# Editing a nanobody against a HicB family antitoxin

Our target is a type II toxin-antitoxin system HicB family antitoxin from an Anaerolineae bacterium.

Target sequence: MNNNPQHDLAYYLTLPYTIEVIADEDGGWFVHIPLLEGCMSQGDTWEEVLEMINDAKEGWLWVALKYGHIIPEPSVIEMQALQVE

Starting nanobody, numbered sequentially along the chain: QVQLVESGGGLVQPGGSLRLSCAASGFTSRMRYMGWFRQDPGKEREFVAALAVKYGIAAYADSVKGRFTISRDNAKNTLYLQMNNPKPEDTAVYYCARLSGKYVVPPGVTADYWGQGTQVTVSS

Modelled complex:
Amino acid sequence: MNNNPQHDLAYYLTLPYTIEVIADEDGGWFVHIPLLEGCMSQGDTWEEVLEMINDAKEGWLWVALKYGHIIPEPSVIEMQALQVE
Amino acid sequence: QVQLVESGGGLVQPGGSLRLSCAASGFTSRMRYMGWFRQDPGKEREFVAALAVKYGIAAYADSVKGRFTISRDNAKNTLYLQMNNPKPEDTAVYYCARLSGKYVVPPGVTADYWGQGTQVTVSS
């Protein structure tokens, strides 16, 4: 049961966190979510790395909620830009 | 034969600085993530810092943020931990590690290779 008056995991999973993607010329992909320090992954195919960063994001948020860490949110300007664009 | 060899440990005064090195050899695959851990006697190893080696993106334990910096020498297979303004509570055996798996975030971080450790003692 979630008794936190602020937010739960489902809320944070809806937020438009920027994912930075870097194609490696040696093959593969590196991805990370800059706002969520340490939330990063890499893989050899695009499908693999996308699945892994989404899994890493969920794990990062779950741990932060479990231990009461501060979870940064995308700025209001970033949220409005995604809706207008 | 895979080896990680730490060096640079020793006695340091509070407010001073110390740089640890980790020489890596015998790896046939790319070292994508590397990290530092530390261990007090009678306790489990504690995450200190991790580096996505190719891109230089780091993560730090809260207890060391702003004081320690993880880095790598691009010309050598060497990982560094720069320890600025050390405190007595930083006294520990420090281990270099190659991180395994998909994540580099605590507590989900794991390692598949470890060094033998180097002692750091911060005098009071």

Every structure and binding outcome we discuss is a computer prediction, not a measurement.

## R30D and Y33F

We begin in the binder's CDR1, with R30D and Y33F. Honestly, this mutant looks like an improvement in predicted binding, and it becomes our working design.

The model cannot place the starting nanobody with confidence. Now the binder's Phe33 rests against the target's Phe30, Met40, Ser41 and Gln42, all on strands, while Asp30 finds no lasting partner. A ring without a hydroxyl plausibly suits that partly greasy surface, although the edits arrive together and share the credit.

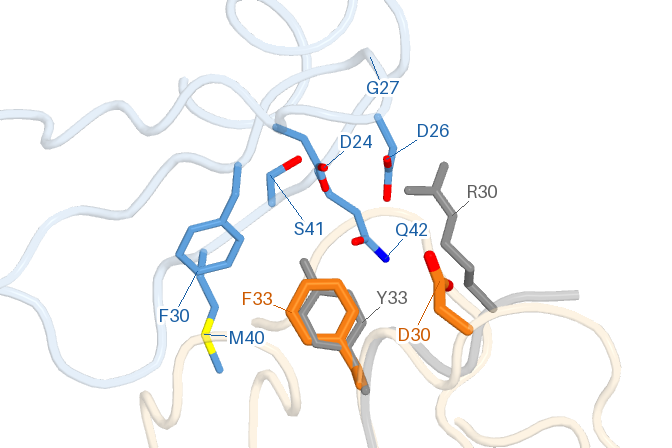
Y33F and R30D near the target's Phe30, Met40, Ser41 and Gln42, with old side chains gray, new ones orange and target residues blue. Only one of the repeated predictions is pictured each time, with dashes for its possible hydrogen bonds; the text counts only contacts that most of the models share.

## I57Y and K102A

Next come I57Y in CDR2 and K102A in CDR3. This variant is predicted to bring no gain and no loss, so the working design stays.

The binder's Tyr57 keeps isoleucine's contacts with the target's Phe30 and His32, and adds Met40. Ala102 still touches the target's Met52 and hydrogen-bonds to Ser41 through its backbone, but gives up lysine's salt bridge to Glu48 and the backbone pairing with Gln42. Perhaps the changes cancel, or perhaps neither matters much.

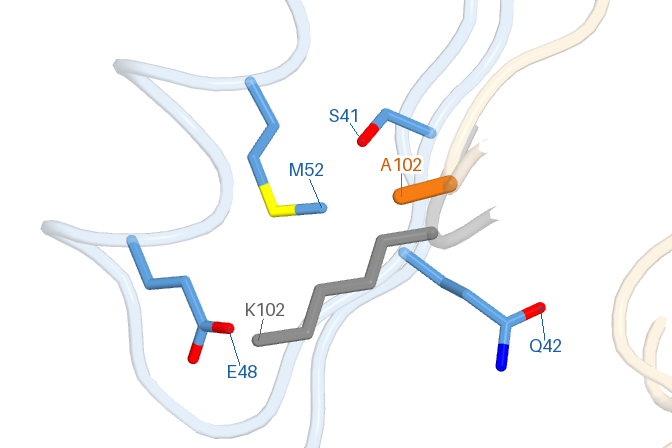
K102A with the target's Ser41, Gln42, Glu48 and Met52.

## A59K and V105L

Now take A59K in CDR2 and V105L in CDR3. In this variant, modelled binding is far weaker than in the working design, and we discard it.

Beforehand, the binder's Ala59 touches the target's Glu37, and Val105 lies against Ala56, Gly59 and Trp60 on a target helix. Afterward, there is no reliable pose to inspect. Leucine may fit that helix poorly, but we cannot separate its effect from lysine's.

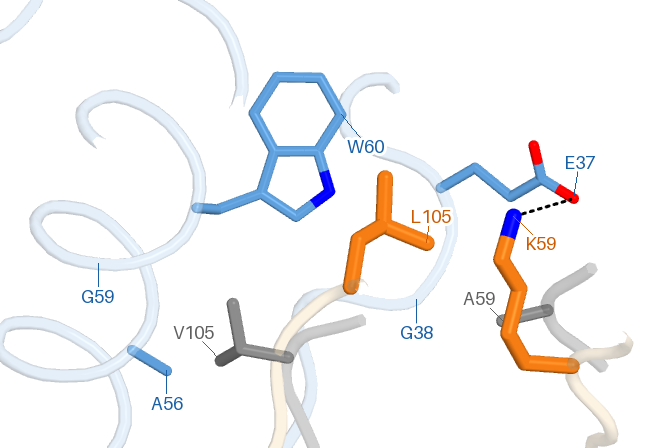
V105L and A59K with the target's Glu37, Gly38, Ala56, Gly59 and Trp60.

## F33Y and I57L

This round pairs F33Y in CDR1 with I57L in CDR2. Frankly, the prediction looks like a step backward, and we keep neither edit.

The binder's Tyr33 gains a hydrogen bond to the target's Gln42 backbone but loses Ser41, while Leu57 trades the target's Phe30 for Met40. The binder's Lys102 switches its salt bridge from Glu48 to Asp55 and stops pairing with Gln42, and its Tyr60 loses a hydrogen bond to Glu37. So a new hydrogen bond need not mean a better interface.

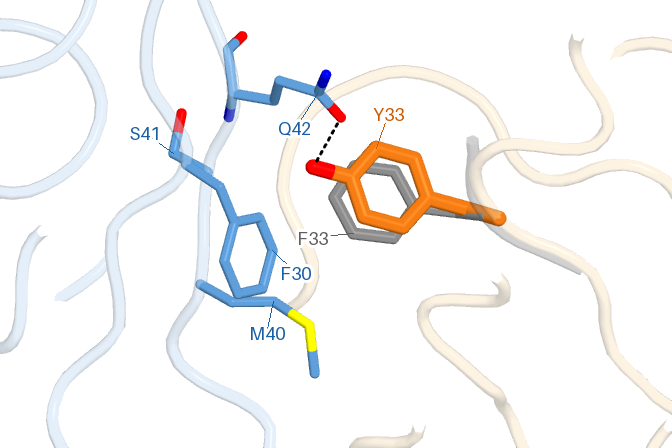
F33Y with the target's Phe30, Met40, Ser41 and Gln42.

## Y55W, A59G and Y103S

Here we have Y55W and A59G in CDR2, with Y103S in CDR3. This variant is a keeper, predicted to bind better, and all three edits enter the working design.

The binder's Tyr55 touches the target's Ile22 and Phe30 and hydrogen-bonds to Asp24. Trp55 lacks that bond, but its broader ring covers all of them, plus Gln42. The binder's Gly59 leaves Glu37 and just grazes Gly38 and Met40. Ser103 gives up tyrosine's contacts with the target's Met52 and Ala56 and hydrogen-bonds to Ser41.

Elsewhere, the binder's Ile57 reaches Met40, Asp62 meets His69, and Lys102 gains a salt bridge to Asp44, though the backbone bonds from Tyr60 to Glu37 and Lys102 to Ser41 disappear. We cannot credit any single edit.

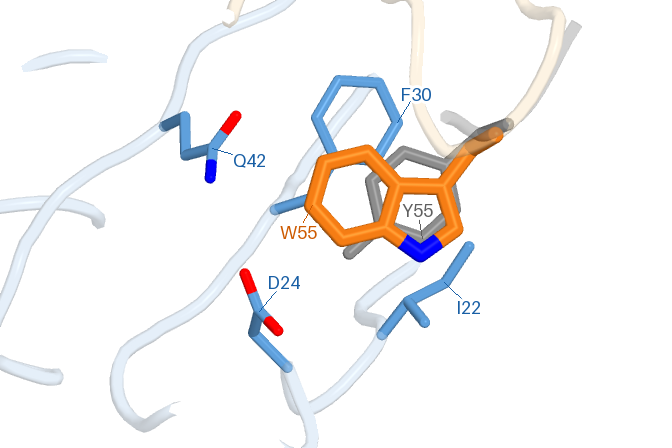
Y55W with the target's Ile22, Asp24, Phe30 and Gln42.

## F33L and S103W

We turn to F33L in CDR1 and S103W in CDR3. With these, the computed grip on the target is weaker, so we set them aside.

Of phenylalanine's partners on the target, Leu33 keeps only Met40. The binder's Trp103 touches Gly38 and Met40 in place of serine's hydrogen bond to Ser41, and its Asp62 loses His69. Despite some new contacts elsewhere, reduced coverage of the target's strands is a plausible cost.

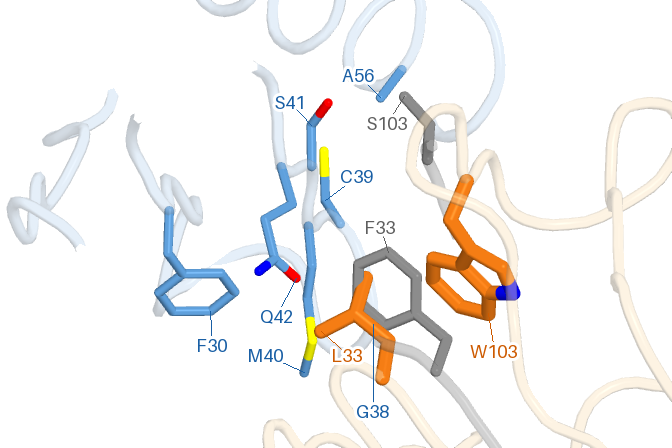
F33L and S103W with the target's Phe30, Gly38, Met40, Ser41 and Gln42.

## A58P and S103Y

Consider A58P in CDR2 with S103Y in CDR3. Honestly, this mutant looks like a big step backward in the model, and we leave it behind.

The binder's position 58 only skims the target, as alanine or proline. Tyr103 touches the target's Ala56 but loses serine's bond to Ser41, while the binder's Trp55 loses Gln42, Ile57 loses Met40 and Lys102 loses Asp44. Earlier working designs carried Tyr103, so we might suspect proline's rigid backbone, though that remains an inference.

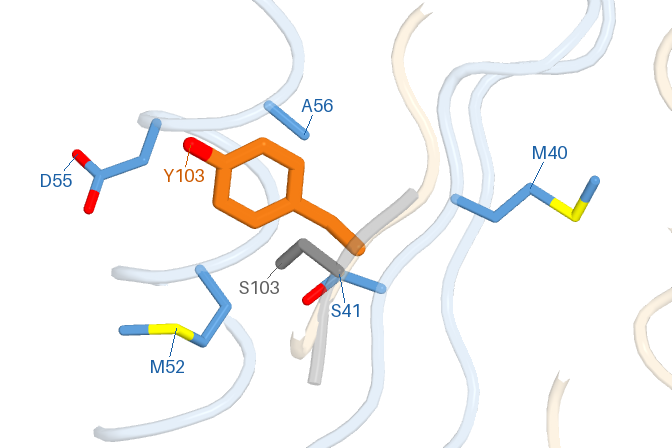
S103Y with the target's Met40, Ser41, Met52, Asp55 and Ala56.

## F33W

Now a single CDR1 edit, F33W. We drop this variant, since it is predicted to bind worse.

The binder's Trp33 touches the same target residues as phenylalanine: Phe30, Met40, Ser41 and Gln42. But the binder's Trp55 loses its contact with Gln42. The larger ring may disturb its neighbor while adding no partner of its own.

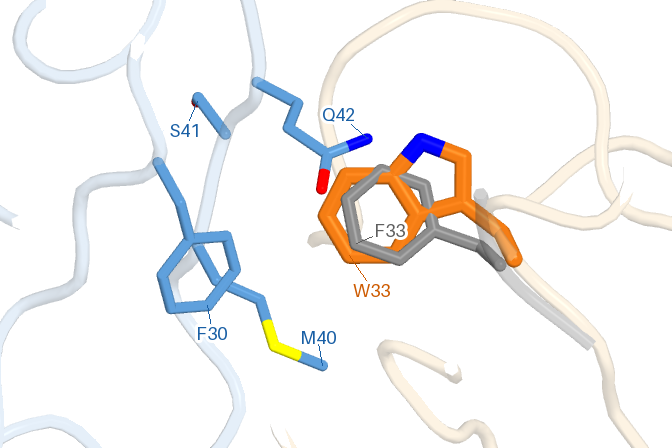
F33W with the target's Phe30, Met40, Ser41 and Gln42.

## A52F and A58L

Both A52F and A58L lie in CDR2. In this variant, expected binding is much weaker than in the working design, which we retain.

The binder's Ala52 nestles against the target's Phe30 and Met40, and Ala58 brushes Glu37 and Gly38. With both enlarged, the model finds no convincing placement. Crowding is a reasonable guess, since even a methyl group at 52 already reaches the target.

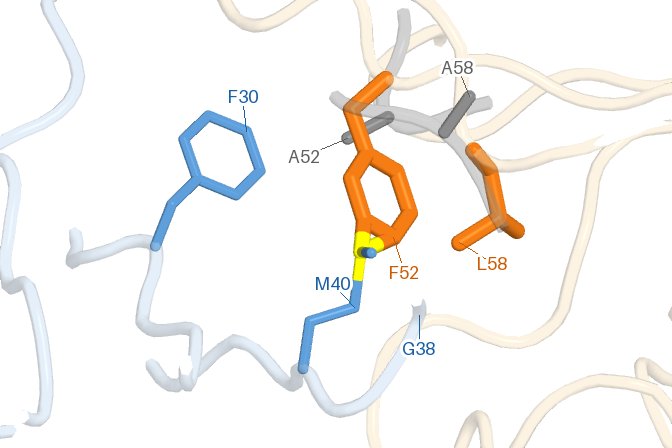
A52F and A58L with the target's Phe30, Gly38 and Met40.

## F33T, K102S and S103T

This round combines F33T in CDR1 with K102S and S103T in CDR3. Frankly, the prediction is a long step backward, and none carries forward.

The binder's Thr33 replaces broad ring contact with a hydrogen bond to the target's Gln42. Ser102 loses the salt bridges to Asp44 and Glu48 and the backbone pairing with Gln42, and Thr103 loses the bond to Ser41. Since alanine at 102 was tolerated earlier alongside I57Y, the missing charge may not be the main explanation.

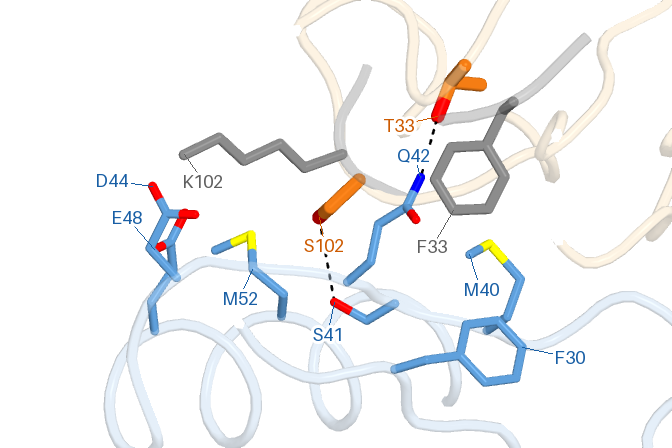
K102S and F33T with the target's Phe30, Met40, Gln42, Asp44 and Glu48.

## A58S, G59L and V105I

Next are A58S and G59L in CDR2, plus V105I in CDR3. This variant is one to drop, with far poorer predicted binding.

The binder's Ser58 has no consistent partner, Leu59 leans on the target's Glu37 and Gly38, and Ile105 keeps valine's contacts on the helix. Meanwhile the binder's Ile57 loses Met40 and its Asp62 loses His69. That suggests a shift around CDR2, but the contacts do not fully explain so large a fall.

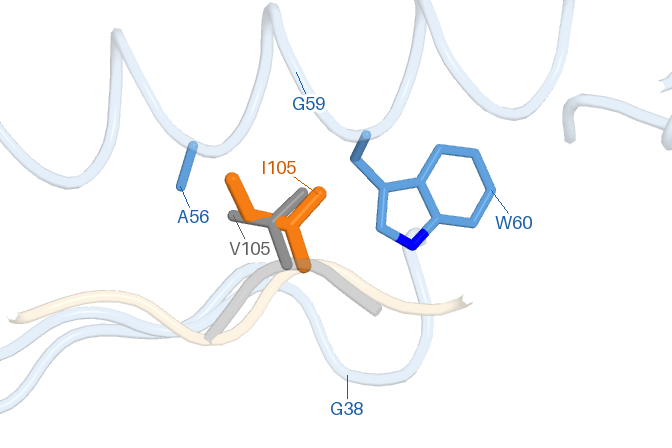
V105I with the target's Gly38, Ala56, Gly59 and Trp60.

## A52L and P106L

Take A52L in CDR2 and P106L in CDR3. Here the modelled association is far weaker than the working design's, so both edits go.

The binder's Ala52 had touched the target's Phe30 and Met40, and Pro106 had rested on Gly38. Now no trustworthy pose emerges. This again fits a shortage of room at 52, although losing proline could contribute.

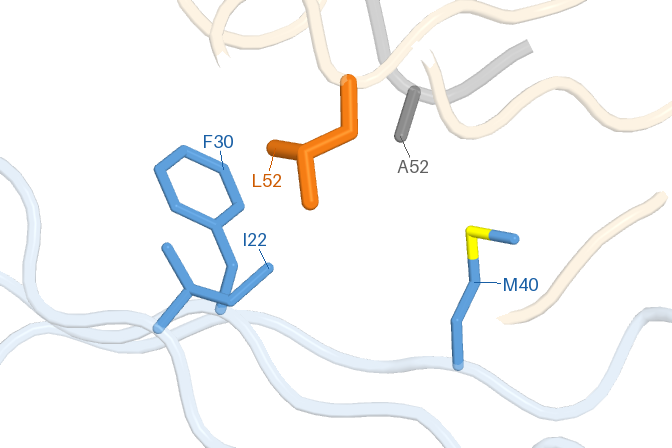
A52L with the target's Ile22, Phe30 and Met40.

## F33Y and G59P

Now F33Y in CDR1 comes with G59P in CDR2. Honestly, predicted binding takes a large step backward, and the working design stands.

The model can no longer settle on a complex, so we cannot follow Phe33's former contacts with the target's strands. Every design with Tyr33 has fared poorly. Exchanging flexible glycine for proline may also distort the binder where it passes the target's Gly38 and Met40.

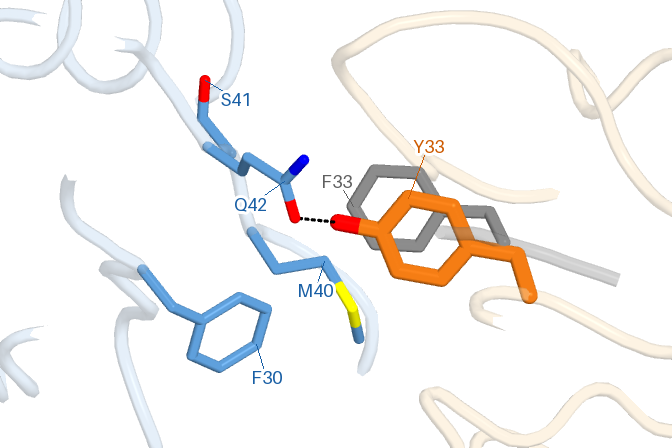
F33Y with the target's Phe30, Met40, Ser41 and Gln42.

## G59R and P106I

Our next pair is G59R in CDR2 and P106I in CDR3. This variant shows no real gain or loss in computed binding, and we do not adopt it.

The binder's Arg59 hydrogen-bonds to the target's His32 and touches Met40. Ile106 stays on Gly38 and adds a backbone hydrogen bond there, using an amide hydrogen that proline lacks. Among the offsetting changes, the binder's Arg32 and Trp55 lose Gln42, and Lys54 loses its salt bridge to Asp26. Notice that position 59 can accommodate a long side chain.

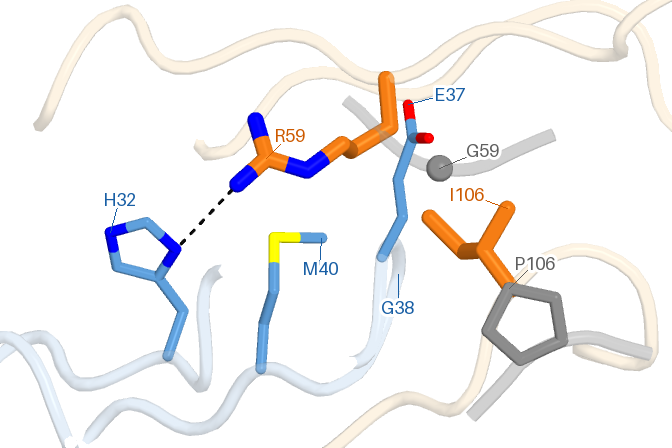
P106I and G59R with the target's His32, Glu37, Gly38 and Met40.

## R32K, W55F and S103Y

R32K, W55F and S103Y alter CDR1, CDR2 and CDR3 respectively. In this variant, predicted binding is weaker than in the working design, so we pass on it.

The binder's Lys32 still touches the target's Gln42 but lacks arginine's salt bridge to Asp44. The smaller Phe55 keeps Ile22, Asp24 and Phe30 but misses Gln42, and Tyr103 abandons Ser41, merely brushing Met40. These seemingly modest losses may add up.

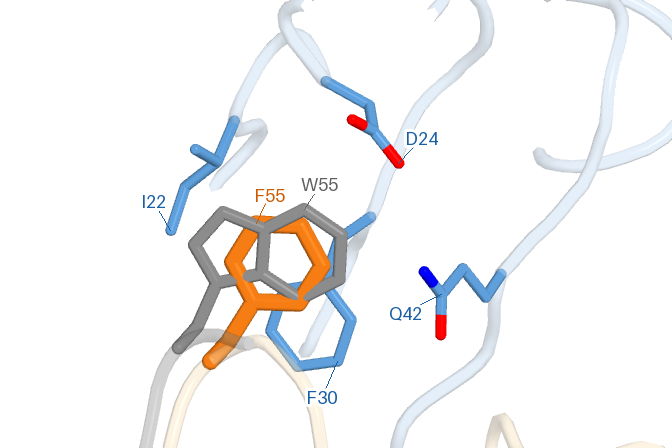
W55F with the target's Ile22, Asp24, Phe30 and Gln42.

## K54N, S103Q and P106N

Here K54N in CDR2 joins S103Q and P106N in CDR3. Frankly, the model sees a step backward, and we keep none of them.

The binder's Lys54 forms salt bridges with the target's Asp24 and Asp26, whereas neutral Asn54 holds on to nothing. Gln103 touches Ser41 without serine's hydrogen bond, and Asn106 only grazes Gly38 and Trp60. Losing a positive charge beside an acidic patch is one likely contributor.

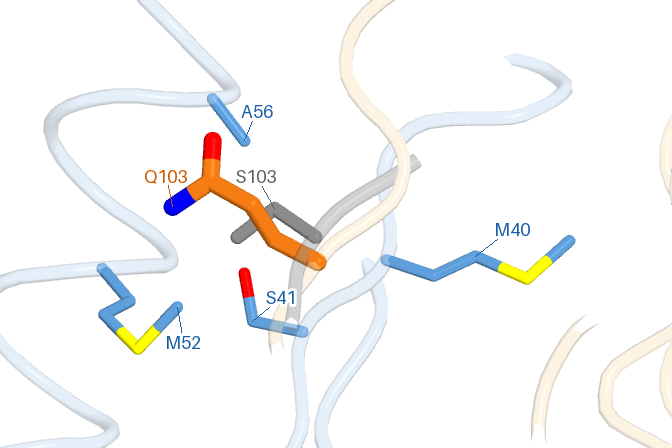
S103Q with the target's Met40, Ser41, Met52 and Ala56.

## G108L

This round has one edit, G108L in CDR3. The variant is a keeper, expected to bind better, and it becomes the working design.

The binder's Gly108 has no stable contact, while Leu108 reaches Val63 on the target's helix. Here the edit earns the credit alone, probably by adding hydrophobic contact without disrupting the rest.

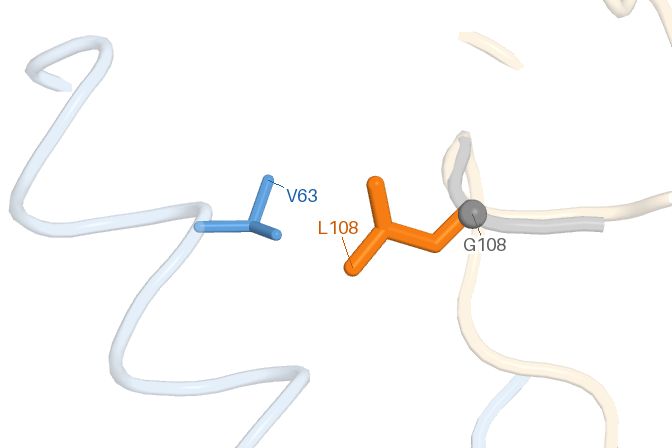
G108L with the target's Val63.

## I57V

Now we try I57V in CDR2. In this variant, modelled binding is about as strong as in the working design, so isoleucine stays.

The binder's Val57 still reaches the target's Phe30, His32 and Met40, although its Ser103 sits less snugly against Ser41. Isoleucine's extra carbon appears to matter little.

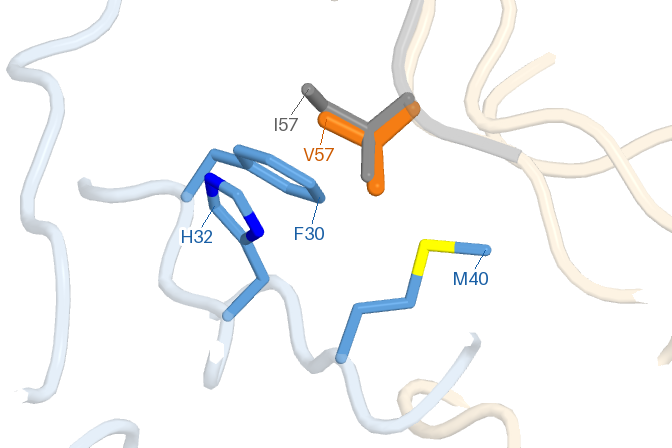
I57V with the target's Phe30, His32 and Met40.

## P106E

We come to P106E in CDR3. Honestly, this mutant looks like a major step backward in predicted binding, and we keep proline.

The binder's Glu106 leaves the target's Gly38 and only skims Val63 and Tyr67. The binder's Ala52 and Ile57 both lose Met40. Because isoleucine was tolerated here alongside G59R, the likelier problem is a negative charge where a nonpolar side chain sat, perhaps made worse by the target's nearby Glu37.

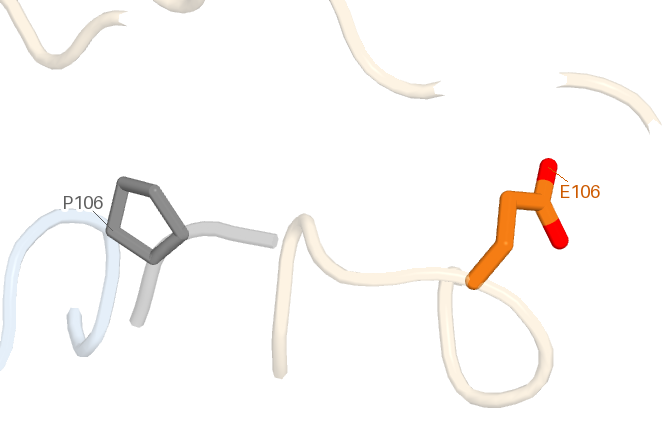
P106E, with the old binder laid onto the new pose and no target residue close enough to draw.

## What this target wants

The best design carries R30D, Y33F, Y55W, A59G, Y103S and G108L. It is predicted to bind far better than the start, with moderate confidence in the interface.

Final sequence: QVQLVESGGGLVQPGGSLRLSCAASGFTSDMRFMGWFRQDPGKEREFVAALAVKWGIAGYADSVKGRFTISRDNAKNTLYLQMNNPKPEDTAVYYCARLSGKSVVPPLVTADYWGQGTQVTVSS

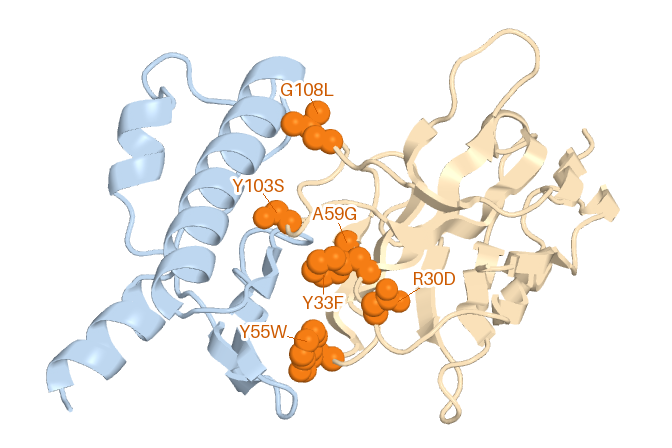
The whole final complex, with the target pale blue, the binder pale orange and side chains that differ from the start as orange spheres.

The predictions favor hydrophobic coverage of the target's strands around Phe30 and Met40. On the binder, that means phenylalanine at 33, a small alanine at 52, broad tryptophan at 55, and isoleucine or valine at 57.

In CDR3, they favor Ser103 hydrogen-bonding to the target's Ser41, with the backbones of Lys102 and Val104 pairing with Gln42 and Met40. The binder's Val105 meets the target's helix, Pro106 covers Gly38, and Pro107 and Leu108 reach Val63.

Around these contacts, the modelled binder offers positive charges to target acids: Lys54 to Asp24, Glu25 and Asp26, framework Lys65 to Glu37, and Lys102 to Glu48, though that last bridge may be dispensable.

The clearest things to avoid in the binder, each tested alone, are tryptophan at 33 and glutamate at 106. The predictions also lean against other replacements at 33, bulk at 52, and changes at 58 or 105, but those always came with other edits, so hold that advice more loosely.